# Shaping an antibody interface on a Levilactobacillus ASCH domain

One loop arginine stands out on this face of the target, an ASCH domain-containing protein from Levilactobacillus. The starting antibody Fv meets it with both chains, surrounding it with acidic and aromatic side chains.

Target sequence: MTQSITTIYDDQLPTLLLALHPDATTAVLSGHKILEFRKRFFPRPFQAFVYTTGRGIQFFMRCGAAYQGPAATVAKLGTLVQHSNFAATMHYLGAGSTGIAVPIQATYRLTTTVTLADLRAVAPQVAVPQTYTFLDQPQRAELLTYLTQQSYDLHHQVDWHRRQPMVDALFS

Starting Fv: VH: QVQLQESGAGLVKPSETLSLTCGVAGGSISGYFWSWIRQPPGKGLEWIGEIYSRGYTYYNPSLKSRVTISVDTSKSQFSLKLSSVTAADTAVYYCAREEIYDGGGPSLAYWGQGTLVTVSS VL: DIQMTQSPSILSASVGDRVTITCRASQSISSYLAWYQQKPGKAPTLVIYDATTLQSGVPSRFSGTESGTEFTLTISSLQPDDFATYYCQQISRPPYTFGQGTKLEIK

Co-folded model of the target and the binder:
Amino acid sequence: MTQSITTIYDDQLPTLLLALHPDATTAVLSGHKILEFRKRFFPRPFQAFVYTTGRGIQFFMRCGAAYQGPAATVAKLGTLVQHSNFAATMHYLGAGSTGIAVPIQATYRLTTTVTLADLRAVAPQVAVPQTYTFLDQPQRAELLTYLTQQSYDLHHQVDWHRRQPMVDALFS
Amino acid sequence: QVQLQESGAGLVKPSETLSLTCGVAGGSISGYFWSWIRQPPGKGLEWIGEIYSRGYTYYNPSLKSRVTISVDTSKSQFSLKLSSVTAADTAVYYCAREEIYDGGGPSLAYWGQGTLVTVSS
Amino acid sequence: DIQMTQSPSILSASVGDRVTITCRASQSISSYLAWYQQKPGKAPTLVIYDATTLQSGVPSRFSGTESGTEFTLTISSLQPDDFATYYCQQISRPPYTFGQGTKLEIK
């Protein structure tokens, strides 16, 4: 059974376009990845269309407020909740830096990948974002409408209640 | 160009509720973050909190138990209520709209003129 | 919460001087810092956002820098219109705290 993103879209949340590498998209859609690590990112709760590098938009997700802290603390959270490689995460974030971990709360896989060509047919100037594109700007209303009309065929909800004690132990 | 204007009672008695409204002209209230900031006379700026459209709110933890921010889209207004006020809540209160650019942080590019609220017997 | 410490609290300078105001964050905030100018009786106005980007309409004599958790606002040649109070604000995560301010006075 497929449904339109409009059925789960929350018009009270900011909507982003952001990019992930193919391995990260695979890990998110399989349920193994529930944190997105960034050096700099949007700190508030949001919903997003996710562009897979080299492919196109493959899913929509809902995210909570970001966890921010020393790179080691952020990397440790990843180890605790998703068994991510501490050293690899530390290498990415950089020792001595602040890290960002964005909690993924729900994912919705699109039935058809929206390619860059499809996006540019609606919004000729659209580009794959380096950090994120804020879609709620008025000049992007046509693009946002087009994206919310896409169908999804797989939904996954992440149980953050069960993981909250791990978060609290690190970010108290 | 968006224009912001604070309004409300300029004198509030201790223990009562401070209530302010920010009128928004020349722009939509939906799709933006709206903030309240205050400044006690002769002192610095204090961020009170924000609201996105009618949904997400975040309040400064120092004020969280006493603050409510809300939106009335039909009147193009957003509001601040601060309960159980004391003399320490005497300040100029500003409303503002956040500008968020692609990949950027929230900056307060549009401010109201400010309105002084005095808490006194 | 992220604490923002500004220095100096008061800075006396003459027209034509180069002045620098410093703001230090208690935690890393990347480039998420804004600078505001406030004249007496007026609302603040945005000068710089994202640590180094000038707001539209702000004169080029204003510049911002960042190094780790230290941020500066520099006015390369002070003009009479620049005597005001300056505030930094971290814009990385709420609460979006301000520094305590730097009053820039005529010497």

Numbering runs sequentially along each chain rather than by an antibody scheme. Binder residues are labelled heavy-chain or light-chain, and unlabelled residues, such as that arginine, R44, belong to the target. Each round applies one or more swaps to the best design so far. All structures here are computed predictions, and every outcome comes from scoring their interfaces, not from measurement.

## The surroundings of R44 and the heavy-chain loops

Round 1 makes the swaps heavy-chain F33->E / heavy-chain G104->Q / light-chain S31->E, and the result is far inferior to the start by the score. Originally, heavy-chain F33 rests against P14, F42 and R44, the backbone of heavy-chain G104 hydrogen-bonds to Y132, and light-chain S31 grazes R40. The variant cannot be placed reliably on the target, so its contacts are unknown. Putting a charge against proline and phenylalanine is a plausible cost, but the swaps cannot be judged separately.

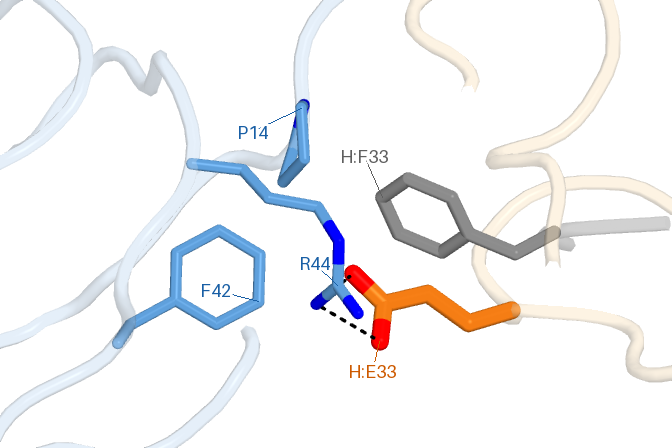
Heavy-chain F33->E, with the old side chain in gray, the new one in orange and target residues P14, F42 and R44 in blue. In every panel, a dashed line is a polar contact in that particular model; the text follows the consensus of the predictions, so the two can differ.

In round 2, heavy-chain D102->L / light-chain Y96->H also scores as far inferior. Heavy-chain D102 lies against T133, hydrogen-bonds to the F134 backbone and forms a salt bridge with R140, while light-chain Y96 leans on R44 and hydrogen-bonds to it. No dependable model of the new complex emerges. Leucine can make neither of the aspartate's polar interactions, and histidine has less reach than tyrosine, so either swap could contribute.

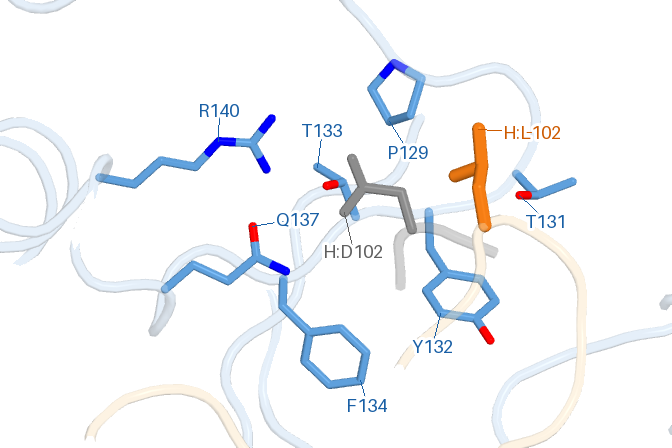
Heavy-chain D102->L among target residues including T133, F134 and R140.

Round 3, heavy-chain G103->A / light-chain R93->Y / light-chain Y96->G, is inferior by the score. Heavy-chain A103 keeps the backbone hydrogen bond with Y132 and adds contact with T131. Light-chain Y93 lies against P43 and Q68 but lacks the arginine's hydrogen bond to Q68, and light-chain G96 gives up the hold on R44. The lost interactions may outweigh the added packing, although no single swap is isolated.

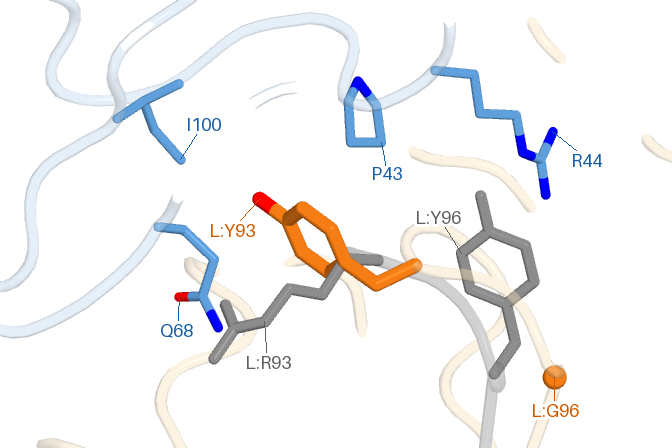
Light-chain R93->Y / light-chain Y96->G with target residues P43, R44, Q68 and I100.

Heavy-chain Y52->R, alone in round 4, proves inferior. The tyrosine covers Q12, L13, P14 and D136 and donates a hydrogen bond to D136. Arginine forms a salt bridge with D136 but packs only against P14, while heavy-chain Y56 picks up contact with L13 and P14. This suggests that a ring spread across the Q12 to P14 loop is worth more here than a charge pair.

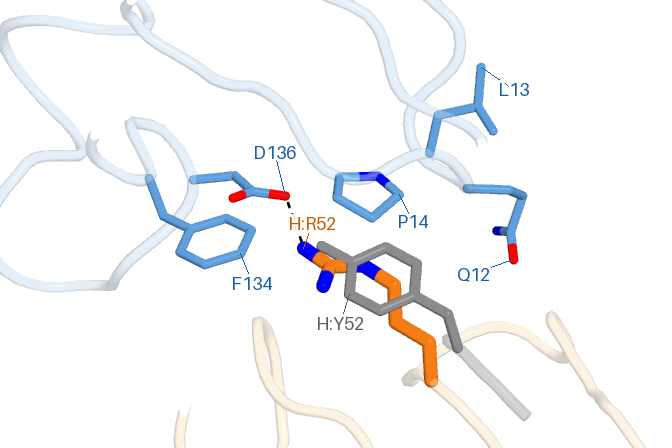
Heavy-chain Y52->R beside target residues Q12, L13, P14 and D136.

Round 5 pairs heavy-chain F33->E / light-chain D50->E, and the score marks it as far inferior. The swaps remove the ring that meets P14, F42 and R44 and lengthen the acid that pairs with R40. The predicted placement is too uncertain to show new contacts. The heavy-chain swap is chemically more drastic, but even one extra methylene can misalign a salt bridge.

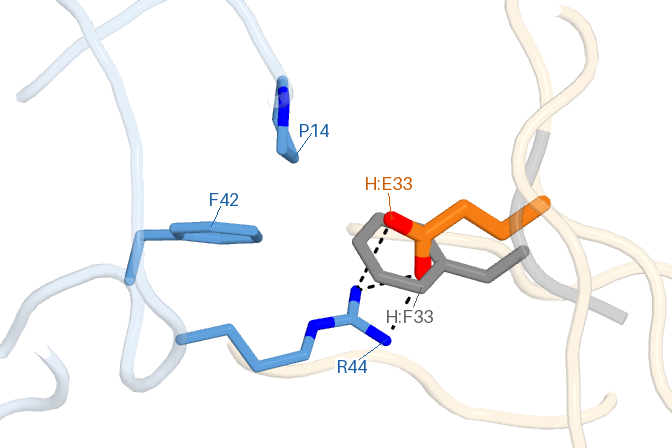
Heavy-chain F33->E with target residues P14, F42 and R44.

With heavy-chain F33->I / light-chain Y32->E, round 6 is far inferior as well, and the start remains the best design so far. Isoleucine keeps a hydrophobic group where phenylalanine meets P14, F42 and R44, but has no flat face. Glutamate replaces a tyrosine that lies along R40. Without a trustworthy pose, it is unclear which lost ring matters more.

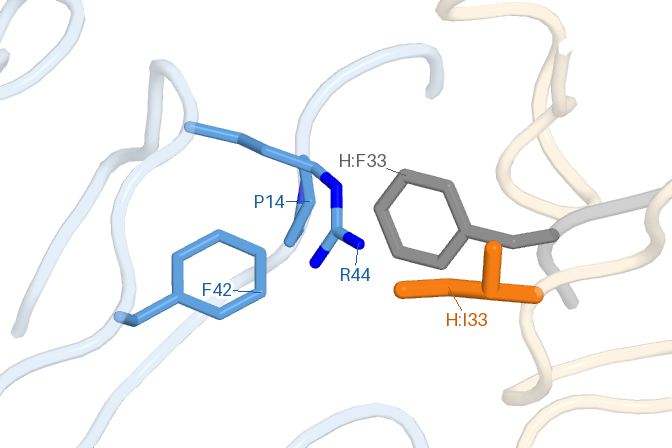
Heavy-chain F33->I with target residues P14, F42 and R44.

## CDR-H2, between R44 and the Q12 to P14 loop

Round 7 introduces heavy-chain E50->Y, which is superior by the score and is carried forward. The glutamate's salt bridge with R44 gives way to a ring lying against that arginine, and light-chain Y32 gains contact with P43. Heavy-chain E98 already offers R44 a counter-charge, so a second acid may add less than an aromatic surface, which suits arginine's flat guanidinium group and aliphatic stem.

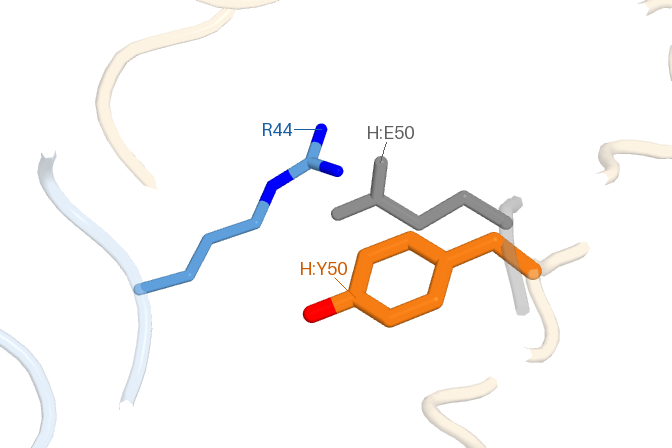
Heavy-chain E50->Y next to target residue R44.

In round 8, heavy-chain Y52->F / heavy-chain Y58->N scores as superior and becomes the best design so far. Phenylalanine preserves the packing against Q12, L13 and P14 and touches D136 without the former hydrogen bond. Heavy-chain position 58 has no lasting contact with the target before or after. Elsewhere, light-chain S31 gains packing against R40 as light-chain D50 loses it. The hydroxyl at heavy-chain position 52 appears dispensable, but these contacts neither explain the gain nor assign it to one swap.

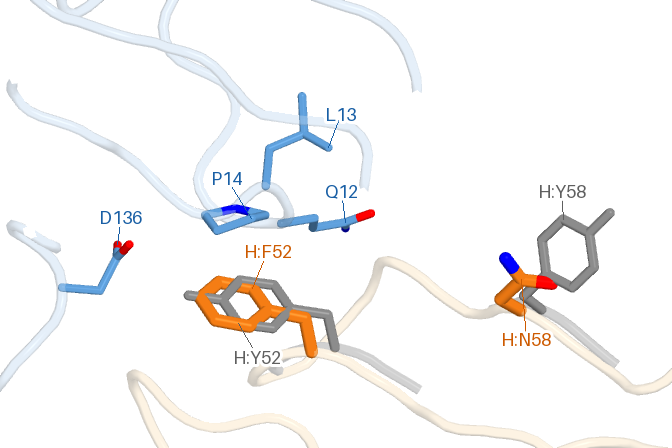
Heavy-chain Y52->F / heavy-chain Y58->N with target residues Q12, L13, P14 and D136.

## Contacts from R40 and Q68 across to D10

Heavy-chain G105->M, in round 9, leaves the score about level and is not adopted. The glycine only brushes Y132, whereas methionine extends over R40 and F41, and light-chain S30 gains contact with T98. There seems to be room for a long, flexible side chain, though filling it brings no clear benefit alone.

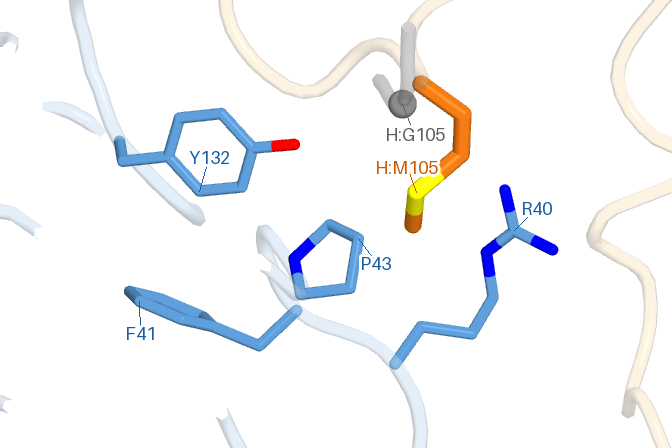
Heavy-chain G105->M among target residues R40, F41, P43 and Y132.

Round 10 tests light-chain S92->A and roughly ties with the best design so far, which stays in place. Serine hydrogen-bonds to Q68 through both side chain and backbone, and alanine retains only the backbone bond. Light-chain R93 gains packing and a hydrogen bond with Q68, perhaps compensating, and light-chain S30 comes against T98.

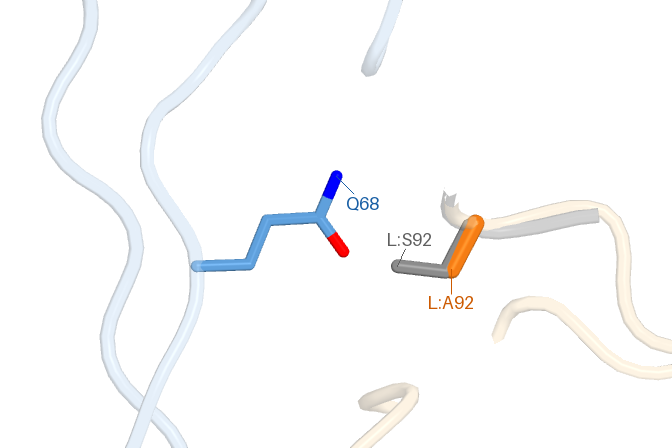
Light-chain S92->A beside target residue Q68.

The swaps of round 11, heavy-chain F33->E / heavy-chain E98->W / light-chain S28->M, give a far inferior score. They remove the ring against P14, F42 and R44, the remaining acid paired with R44, and a serine that touches G69 and hydrogen-bonds to T98. The variant has no reliably predicted pose. Disrupting the surroundings of R44 is a likely cause, but the share of each swap is unknown.

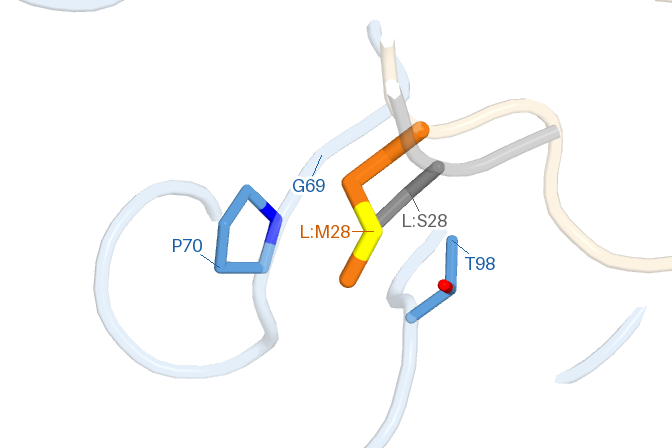
Light-chain S28->M with target residues G69, P70 and T98.

In round 12, heavy-chain Y56->R makes little difference to the score and is not kept. The tyrosine contacts Q12, L13 and P45. Arginine still lies along Q12 and L13, leaves P45 and forms a salt bridge with D10, apparently a near-even exchange.

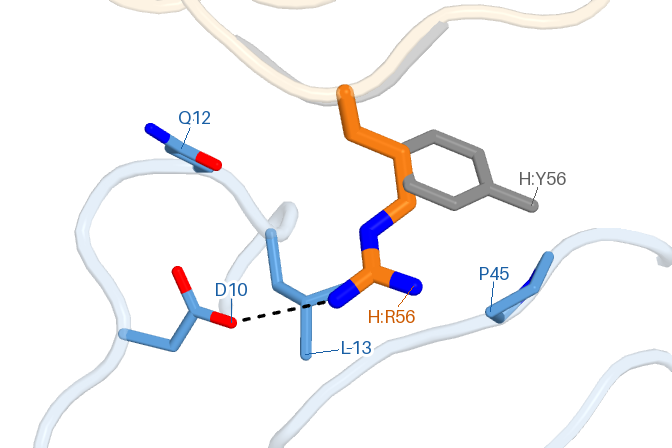
Heavy-chain Y56->R with target residues D10, Q12, L13 and P45.

Round 13 combines heavy-chain Y56->R / heavy-chain G105->M / light-chain S92->A; the design is superior by the score, and all three swaps are carried forward. Each residue behaves as it does alone: arginine trades P45 for D10, methionine covers R40 and F41, and alanine keeps the backbone bond to Q68. Light-chain R93 again engages Q68, while heavy-chain P106 loses its packing against P43 and light-chain S31 its packing against R40. Benefits too small to register singly may add up, although the contacts do not establish this.

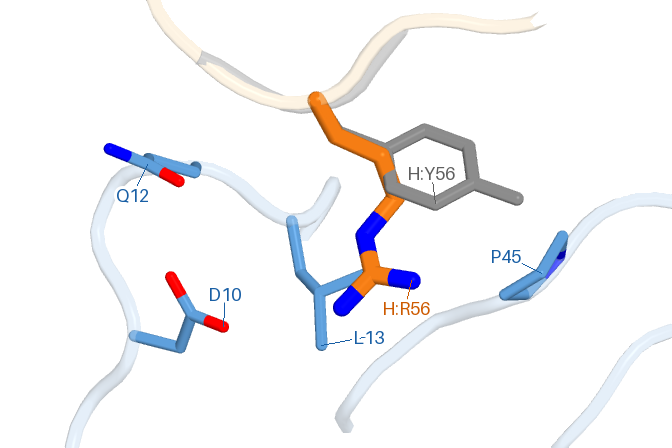
Heavy-chain Y56->R near target residues D10, Q12, L13 and P45.

## Heavy-chain positions facing R44, D136 and Y132

Round 14, heavy-chain Y50->P, is inferior by the score. Tyrosine lies against R44, whereas proline makes no sustained contact with the target. Together with round 7, this points to a benefit from aromatic packing here, though proline may also strain the binder's backbone.

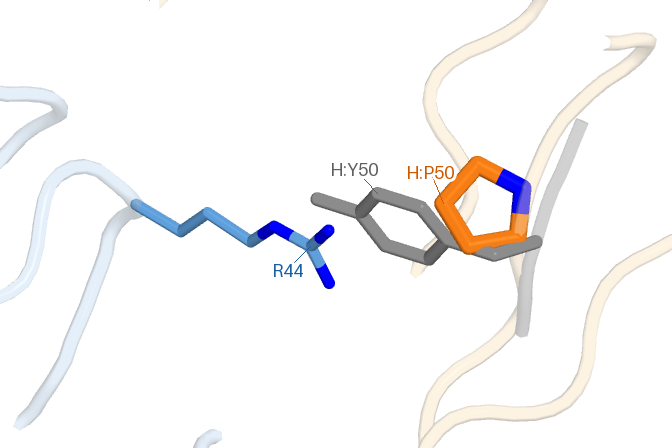
Heavy-chain Y50->P next to target residue R44.

Heavy-chain G31->K scores about evenly in round 15 and is left behind. Where glycine hardly reaches D136, lysine rests against it and forms a salt bridge, but heavy-chain F52 loses its own contact with D136. That loss, or the cost of ordering and desolvating a lysine, may cancel the gain.

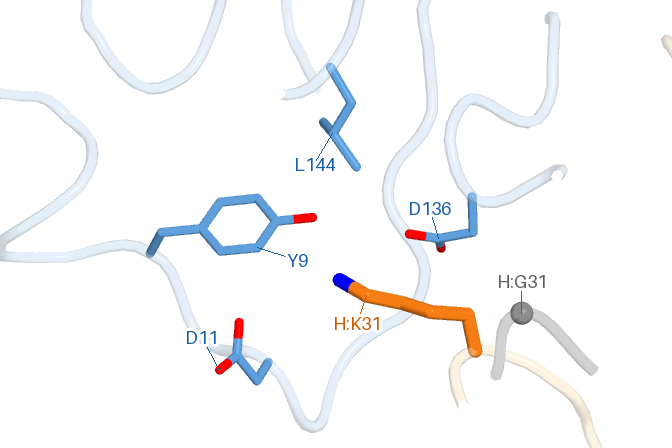
Heavy-chain G31->K with target residues Y9, D11, D136 and L144.

Round 16 makes the swap heavy-chain Y101->I, with the score essentially unchanged and the tyrosine retained. Tyrosine only skims Y132 and F134, and isoleucine only Y132, while light-chain R93 loses its packing against Q68. This heavy-chain side chain seems to contribute little to the interface.

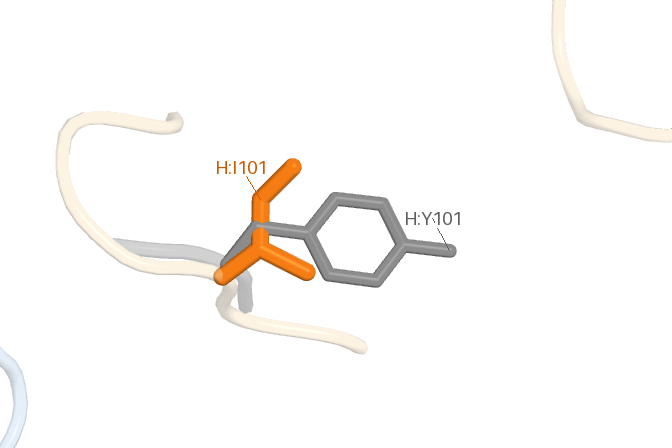
Heavy-chain Y101->I, with no target residue near enough to be drawn.

In round 17, heavy-chain R54->N / heavy-chain G104->E comes out inferior by the score and is discarded. Heavy-chain R54 forms a salt bridge with D11, whereas asparagine merely grazes Q12. Heavy-chain E104 keeps the glycine's backbone hydrogen bond to Y132. The missing charge pair is the visible loss, but replacing a flexible loop glycine may carry its own cost.

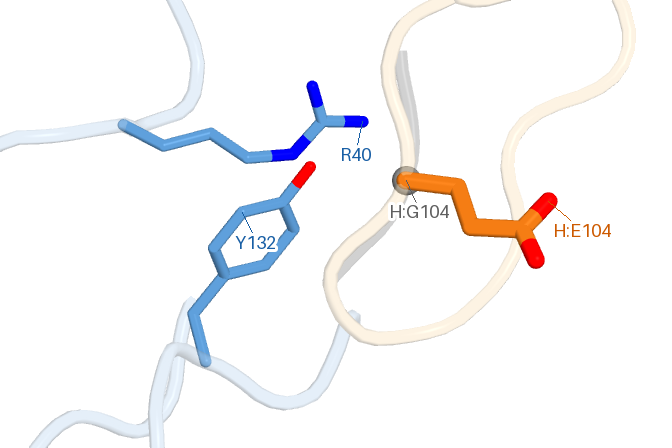
Heavy-chain G104->E with target residues R40 and Y132.

## The interface as a whole

The best design overall comes from round 13 and is far superior to the start by the score, with a confidently predicted interface. It carries heavy-chain E50->Y / Y52->F / Y56->R / Y58->N / G105->M and light-chain S92->A.

Final Fv: VH: QVQLQESGAGLVKPSETLSLTCGVAGGSISGYFWSWIRQPPGKGLEWIGYIFSRGRTNYNPSLKSRVTISVDTSKSQFSLKLSSVTAADTAVYYCAREEIYDGGMPSLAYWGQGTLVTVSS VL: DIQMTQSPSILSASVGDRVTITCRASQSISSYLAWYQQKPGKAPTLVIYDATTLQSGVPSRFSGTESGTEFTLTISSLQPDDFATYYCQQIARPPYTFGQGTKLEIK

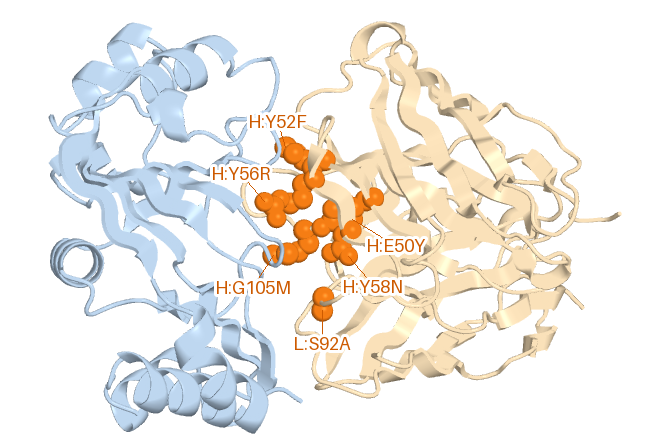
The whole final complex, with the target in pale blue, the binder in pale orange and side chains that differ from the start as orange spheres.

The predictions favor enclosing R44 with rings, from heavy-chain F33 and Y50 and light-chain Y96, alongside a counter-charge from heavy-chain E98. Of these, only heavy-chain position 50 is tested alone. Over Q12, L13 and P14 they favor an aromatic residue at heavy-chain position 52, flanked by heavy-chain R54 and R56 reaching D11 and D10.

The favored design also holds Y132 through the backbone of heavy-chain G103 and G104, and places acids at heavy-chain position 102 for R140 and light-chain position 50 for R40. Heavy-chain M105 over R40 and F41, the small light-chain A92 beside Q68 and heavy-chain R56 are favored as a set, with no clear gain singly. Heavy-chain positions 31 and 101 tolerate the swaps tried.

The predictions disfavor arginine at heavy-chain position 52, proline at heavy-chain position 50, and every tested combination that removes heavy-chain F33, R54, E98 or D102 or light-chain Y96. No single swap that adds a salt bridge improves the score, so the computed advantage lies in keeping the central aromatic packing and adding peripheral contacts around it.